Mutating a nanobody against a bacterial thioesterase domain-containing protein

The target is a bacterial thioesterase domain-containing protein: MKYHETPLQVRFFEVDSYGVVWHGHYIGWFEVGRNDLTERFHLGPLQLKEKSLLAPVVELTCEYKLPAAFGDFLLIRTTMERTEVAKLIFHYRVLSQGNGKVLATGSTTHVLTDLKGNLLYRVPPEVFEKIEEMRKYLEV

The starting nanobody, numbered sequentially along its chain, is: QVQLVESGGGLVQAGGSLRLSCAASGSTIGDHVTGWYRQAPGKQRELVAAINYSGIIVYADSVKGRFTLSRDNAKNTVYLQMNSLKPEDTAVYYCNVWEGDQYWGQGTQVTVSS

The two are predicted to dock like this:
Amino acid sequence: MKYHETPLQVRFFEVDSYGVVWHGHYIGWFEVGRNDLTERFHLGPLQLKEKSLLAPVVELTCEYKLPAAFGDFLLIRTTMERTEVAKLIFHYRVLSQGNGKVLATGSTTHVLTDLKGNLLYRVPPEVFEKIEEMRKYLEV
Amino acid sequence: QVQLVESGGGLVQAGGSLRLSCAASGSTIGDHVTGWYRQAPGKQRELVAAINYSGIIVYADSVKGRFTLSRDNAKNTVYLQMNSLKPEDTAVYYCNVWEGDQYWGQGTQVTVSS
Repeated sequence: MKYHETPLQVRFFEVDSYGVVWHGHYIGWFEVGRNDLTERFHLGPLQLKEKSLLAPVVELTCEYKLPAAFGDFLLIRTTMERTEVAKLIFHYRVLSQGNGKVLATGSTTHVLTDLKGNLLYRVPPEVFEKIEEMRKYLEV
Repeated sequence: QVQLVESGGGLVQAGGSLRLSCAASGSTIGDHVTGWYRQAPGKQRELVAAINYSGIIVYADSVKGRFTLSRDNAKNTVYLQMNSLKPEDTAVYYCNVWEGDQYWGQGTQVTVSS
């Protein structure tokens, strides 16, 4: 199994009055890592929309292990879970680049829909091919 | 085995420039997060700059606008162009790659005199 890795820096507006990152920004970091990965395989949000598809998040988990602070450099590790339905499940690990410690872990579950929000029962062939390319890259 | 060999360090006057190189073997650095850290005497090792597969680059605030990270995938080499050097940039500079674990070079000394 391989992770797609995305570097980022904690920004000033992401910290609270104690200098610690507000817990909701971790979800935005998951999104940064996911978009960096999926756009490489033409599965990003705009790329799917061009194919008349959406992939809304329907489930999210986040486990906070250690705090992040203003100016910290993070490494967002993103991978996916194999699924046989029109569903995408991503897993995340947020690491400190400074010491390699895990700050948070999480997951997002996405379903494929048409532009009206109707669920798809099967992955369209052209999207399936891109998902398989992404799975090969991630070795999953 | 992943091996990283830094070069290009040295003594330079304030305002000057240096270019650091890191040649890698045992890893394809274009597939991983690769970059530079530095450690001044008595201080913790800190990130200077890093680049990933997609070409996303982060820089430490203290070096933005003065340092440029680049990569030559054909040579399996990452570079750090350091311009407008200041005495506070004096440190040992380490190349780094994230491939499961972190791998480090031996370090190259950069000394900026006033």

All structures and binding outcomes here are computational predictions, and none has been measured.

What does Y59T, in the binder's CDR2, do? Predicted binding is stronger, and the mutation enters the parent sequence, the best design so far. Tyrosine and threonine both only graze target Gln9 and Phe73, so the contacts do not explain the gain.

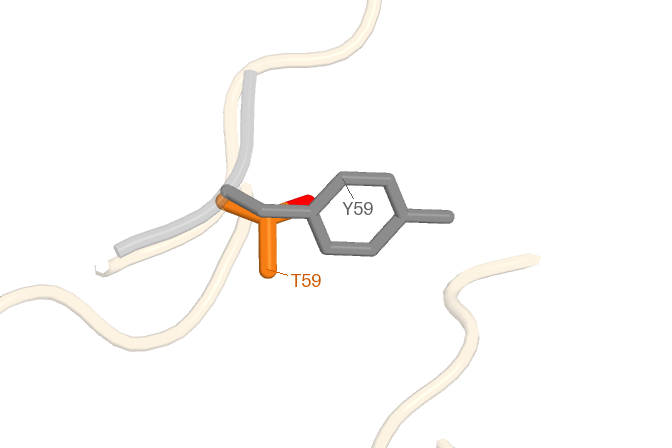
Y59T, with the old side chain gray and the new one orange; target residues, blue in other close-ups, are too distant to appear. Here and below, any dashes link polar atoms that lie close in one sampled model; the discussion ignores those that don't recur across predictions.

How do V33H in CDR1 and G100Y in CDR3 fare together? Computed binding goes down sharply, and both are discarded. In the parent sequence, Val33 rests against target Glu5 and Leu75, while the backbone of binder Gly100 hydrogen-bonds to target Arg77. The variant cannot be placed reliably. Either larger side chain may crowd these target strands.

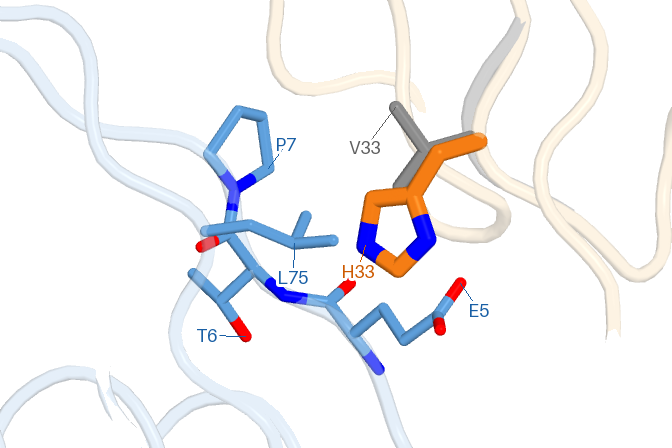
V33H overlaid on the parent pose, near target Glu5 and Leu75.

What happens when CDR2 takes Y53G and V58I? The result is a better predicted binder, and both mutations are kept. Binder Tyr53 packs against and hydrogen-bonds to target Arg40, whereas glycine makes no lasting contact. Binder Ile58 meets target Pro7, Leu8 and Phe73, just as valine does. Its extra carbon may fill this hydrophobic patch more fully, though neither mutation is tested alone.

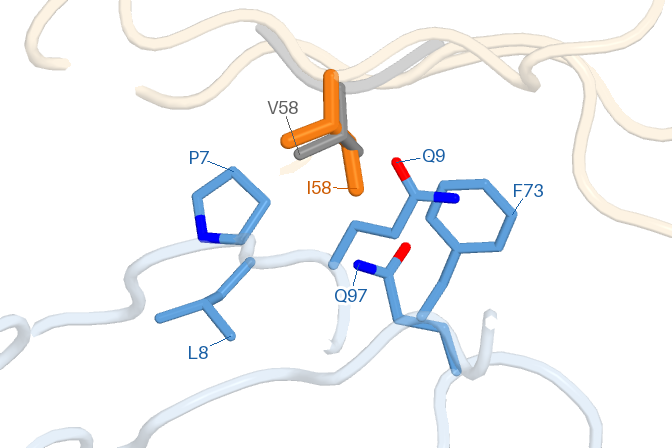
V58I beside target Pro7, Leu8 and Phe73.

What is the effect of S54G, also in CDR2? Predicted binding is much weaker, so serine stays. Binder Ser54 hydrogen-bonds to Asp36 on a target helix, and with glycine there is no dependable bound arrangement. A hydroxyl is a good donor to a carboxylate, so losing it is a likely cause, perhaps along with added loop flexibility.

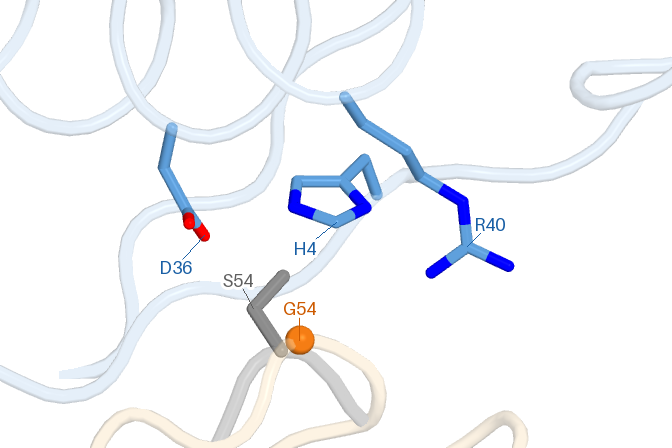
S54G with target His4, Asp36 and Arg40.

How does the same loop respond to S54R and I56N? The pair is predicted to diminish binding greatly and is dropped. In the parent sequence, Ser54 bonds to target Asp36, while Ile56 lies against that residue and target Pro7. The variant's contacts are uncertain. Arginine complements aspartate in charge but may be too long here, and asparagine gives up a nonpolar surface.

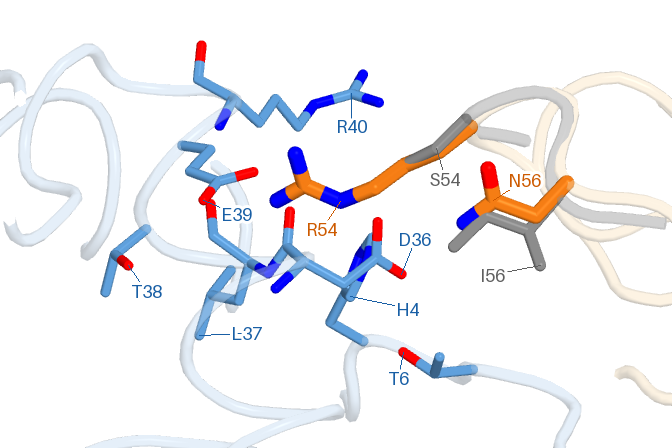
S54R and I56N overlaid on the parent pose, near target Asp36 and Arg40.

What about two arginines, N52R in CDR2 and G100R in CDR3? This is a far poorer predicted binder, and the parent sequence stands. Binder Asn52 touches target Pro7 and hydrogen-bonds to both target Asp36 and the backbone of target Glu5. No trustworthy pose emerges for the variant. Arginine probably cannot reproduce the short amide's bridge, and replacing binder Gly100 may also disturb the bond to target Arg77.

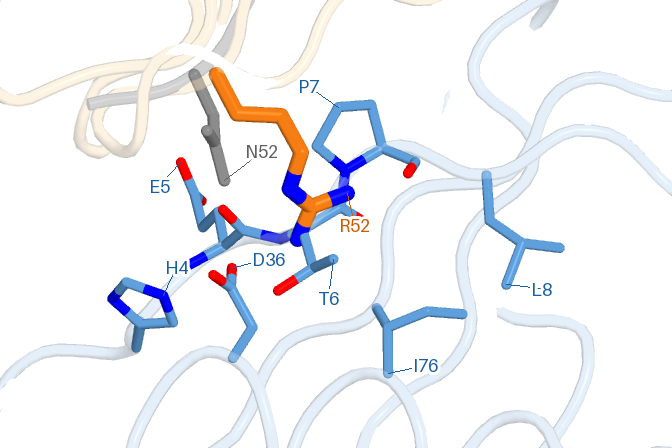
N52R overlaid on the parent pose, among target Glu5, Pro7 and Asp36.

Where do I58T in CDR2 and G100N in CDR3 lead? Computed binding goes down steeply, so neither is retained. Binder Thr58 still meets target Pro7, Leu8 and Phe73, but offers them a smaller, more polar side chain. Binder Asn100 only brushes target Arg77, without glycine's backbone hydrogen bond. Glycine may permit a backbone shape that this bond needs, although either mutation could account for the loss.

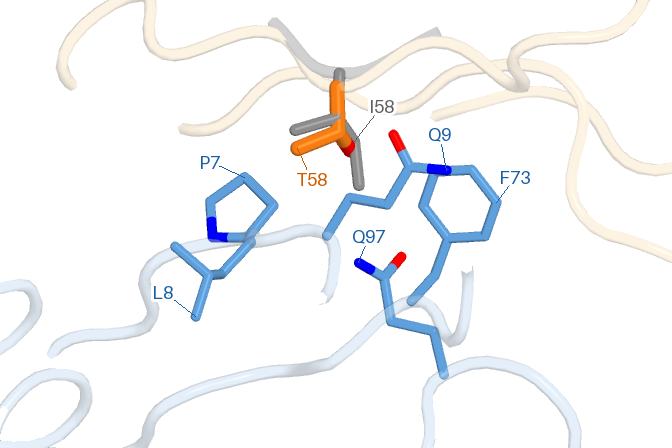
I58T facing target Pro7, Leu8 and Phe73.

What follows from S54E and T59I in CDR2? Predicted binding is far weaker, and both are set aside. The variant has no convincing placement. Since binder Thr59 hardly reaches the target, suspicion falls on glutamate, which would replace serine's hydrogen bond with a negative charge beside target Asp36. Position 59 has mattered before, however, so it cannot be excluded.

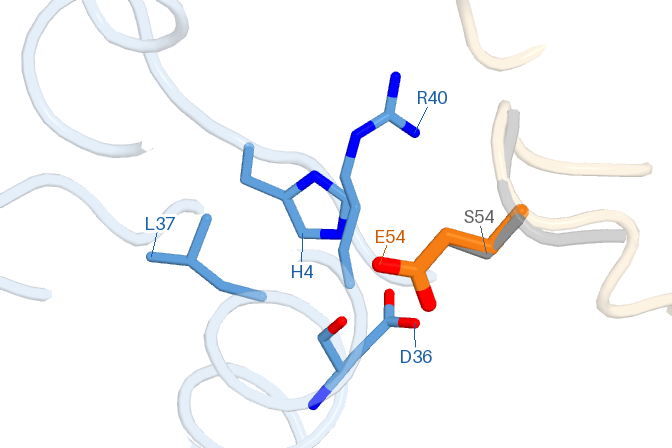
S54E overlaid on the parent pose, near target Asp36 and Arg40.

How do the CDR2 mutations I56V and I58D compare with the parent sequence? They make a much poorer predicted binder and are rejected. Both original isoleucines lie against target Pro7, and the variant's pose is unresolved. Valine shortens one of them, while aspartate would face the cost of burying a charge against target Leu8 and Phe73.

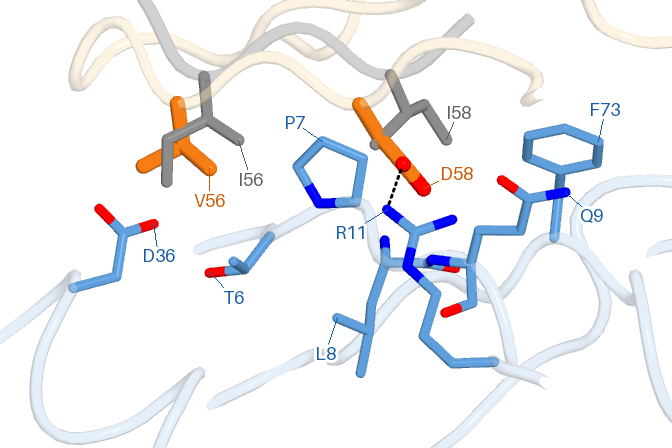
I56V and I58D with target Pro7, Leu8, Asp36 and Phe73.

What do A50V and G53I bring to CDR2? They are predicted to boost binding greatly, and both join the parent sequence. Binder Ala50 only skims target Gln97, but valine packs against target Pro7. Binder Ile53 restores contact with target Arg40, plausibly along the nonpolar part of its side chain. In the framework, binder Tyr37 now hydrogen-bonds to the side chain of target Gln97 instead of its backbone, and in CDR3, Trp98 loses contact with the target's Gly100. Added packing probably explains the gain, but the credit cannot be divided.

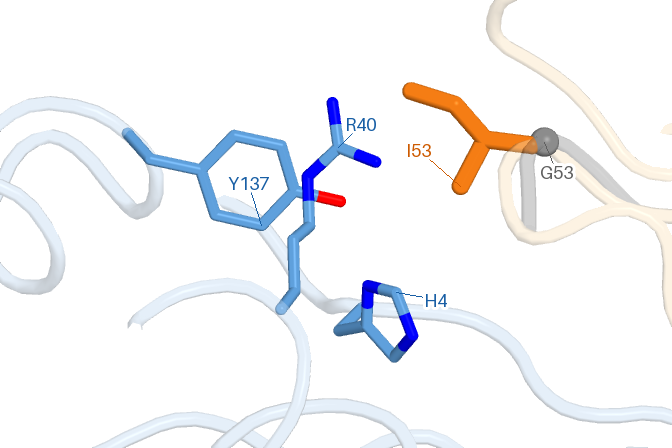
G53I beside target His4, Arg40 and Tyr137.

What happens with two aromatic residues in CDR2, S54F and I58W? Computed binding goes down a long way, leaving the parent sequence unchanged. The variant finds no reliable fit. Phenylalanine cannot supply serine's hydrogen bond to target Asp36, and tryptophan may be too bulky for the patch that binder Ile58 covers.

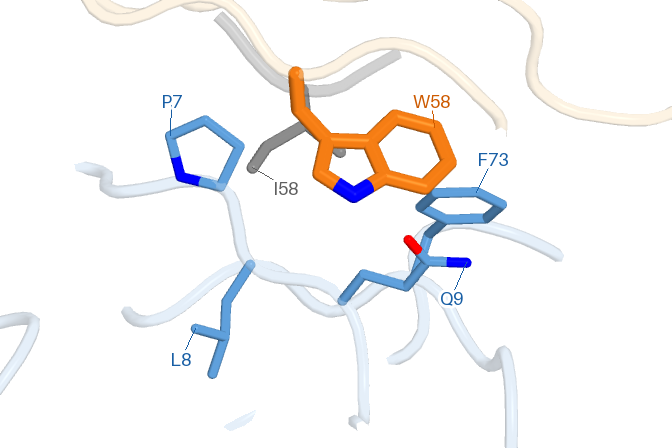
I58W overlaid on the parent pose, by target Pro7, Leu8 and Phe73.

And S54Y with I56L in that loop? Predicted binding is much weaker, and neither is adopted. The new contacts cannot be assigned with confidence. Tyrosine has a hydroxyl, but probably holds it too far out to bond to target Asp36 as serine does. Leucine's different branching may also fit target Pro7 less well.

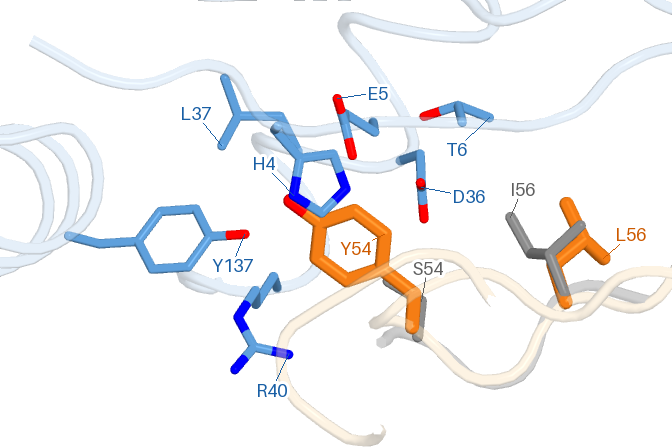
S54Y and I56L overlaid on the parent pose, near target Thr6, Asp36 and Arg40.

What does S54G do now that the parent sequence carries Val50 and Ile53? It is predicted to diminish binding, though less severely than before, and serine again stays. The bond to target Asp36 disappears, and glycine forms no stable contact in its place. The added packing nearby, or no longer having glycine at binder position 53, may soften the loss.

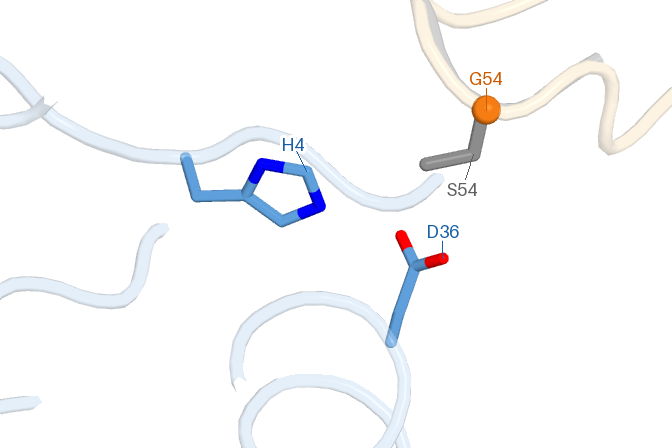
S54G with target His4 and Asp36.

How does V50A in CDR2 fare alongside Q102R in CDR3? The variant is a far poorer predicted binder and is not kept. Its placement is uncertain, but alanine would give up valine's contact with target Pro7. Binder Gln102 has only a glancing contact with target Gln97, which points toward position 50 without ruling out harm from arginine.

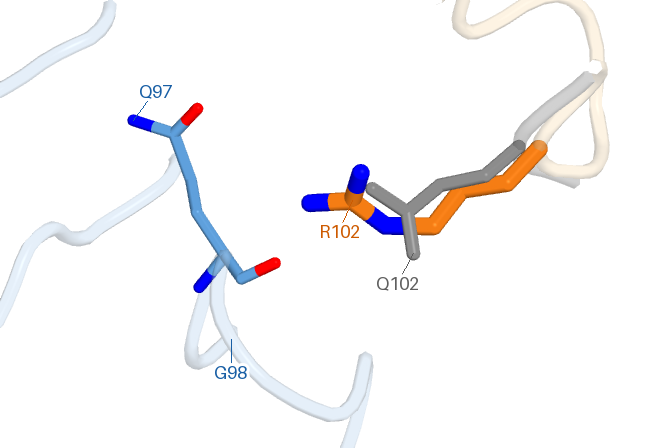
Q102R overlaid on the parent pose, near target Gln97 and Gly98.

What comes of N52H and I56M in CDR2? Computed binding goes down heavily, so the parent sequence holds. No well-defined complex is predicted. Histidine's ring may not match asparagine's hydrogen-bond geometry at target Glu5 and Asp36, and flexible methionine may sit less snugly than isoleucine on target Pro7.

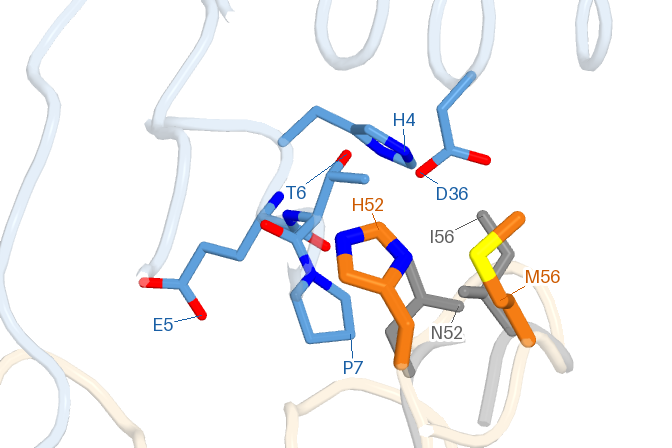
N52H and I56M overlaid on the parent pose, with target Glu5, Pro7 and Asp36.

What does I56V do on its own? Predicted binding is weaker, and isoleucine remains. Valine still meets target Pro7 but no longer packs against target Asp36, and a new hydrogen bond from binder Gln102 to the backbone of target Gln97 does not compensate. Isoleucine's extra reach appears useful. The milder loss also suggests that I58D contributed to the earlier steep drop, although the parent sequence has since changed.

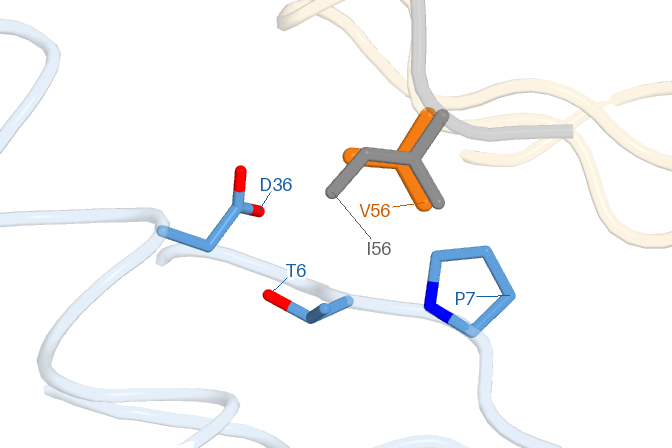
I56V beside target Thr6, Pro7 and Asp36.

The best design carries A50V, Y53I, V58I and Y59T. It is a far better predicted binder than the starting nanobody, with a confidently modelled interface.

Its sequence is: QVQLVESGGGLVQAGGSLRLSCAASGSTIGDHVTGWYRQAPGKQRELVAVINISGIIITADSVKGRFTLSRDNAKNTVYLQMNSLKPEDTAVYYCNVWEGDQYWGQGTQVTVSS

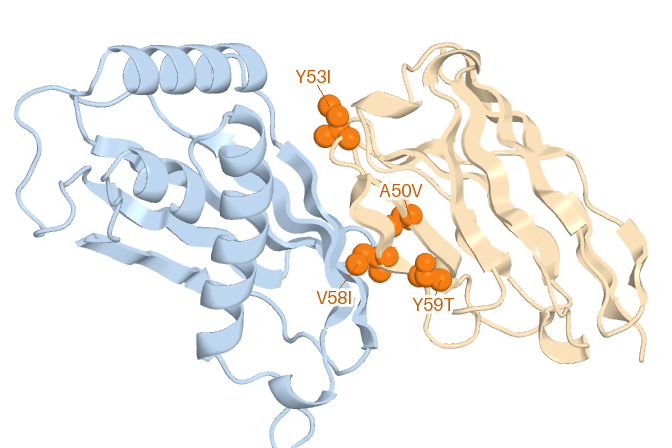
The final complex, with the target pale blue, the binder pale orange and the side chains that differ from the start as orange spheres.

Against this target, the predictions favor a CDR2 that combines short polar side chains with branched hydrophobic ones. Binder Asn52 and Ser54 hydrogen-bond to target Asp36, with Asn52 also reaching the backbone of target Glu5. Binder Val50, Ile56 and Ile58 gather around target Pro7, with Ile58 extending to target Leu8 and Phe73, while binder Ile53 lies against target Arg40. Threonine is preferred to tyrosine at binder position 59, for no evident structural reason.

Outside CDR2, the modelled interface keeps binder Val33 and Trp98 on target Leu75 and binder Leu47 on target Phe73, with hydrogen bonds from binder Tyr37 to target Gln97 and between the backbone of binder Gly100 and target Arg77.

Single mutations argue most directly against removing the binder's Ser54 hydroxyl or shortening Ile56. With less certainty, because the mutations come in pairs, the predictions also disfavor larger or charged residues at binder positions 52 and 54, polar or very bulky ones at 58, and replacement of Gly100.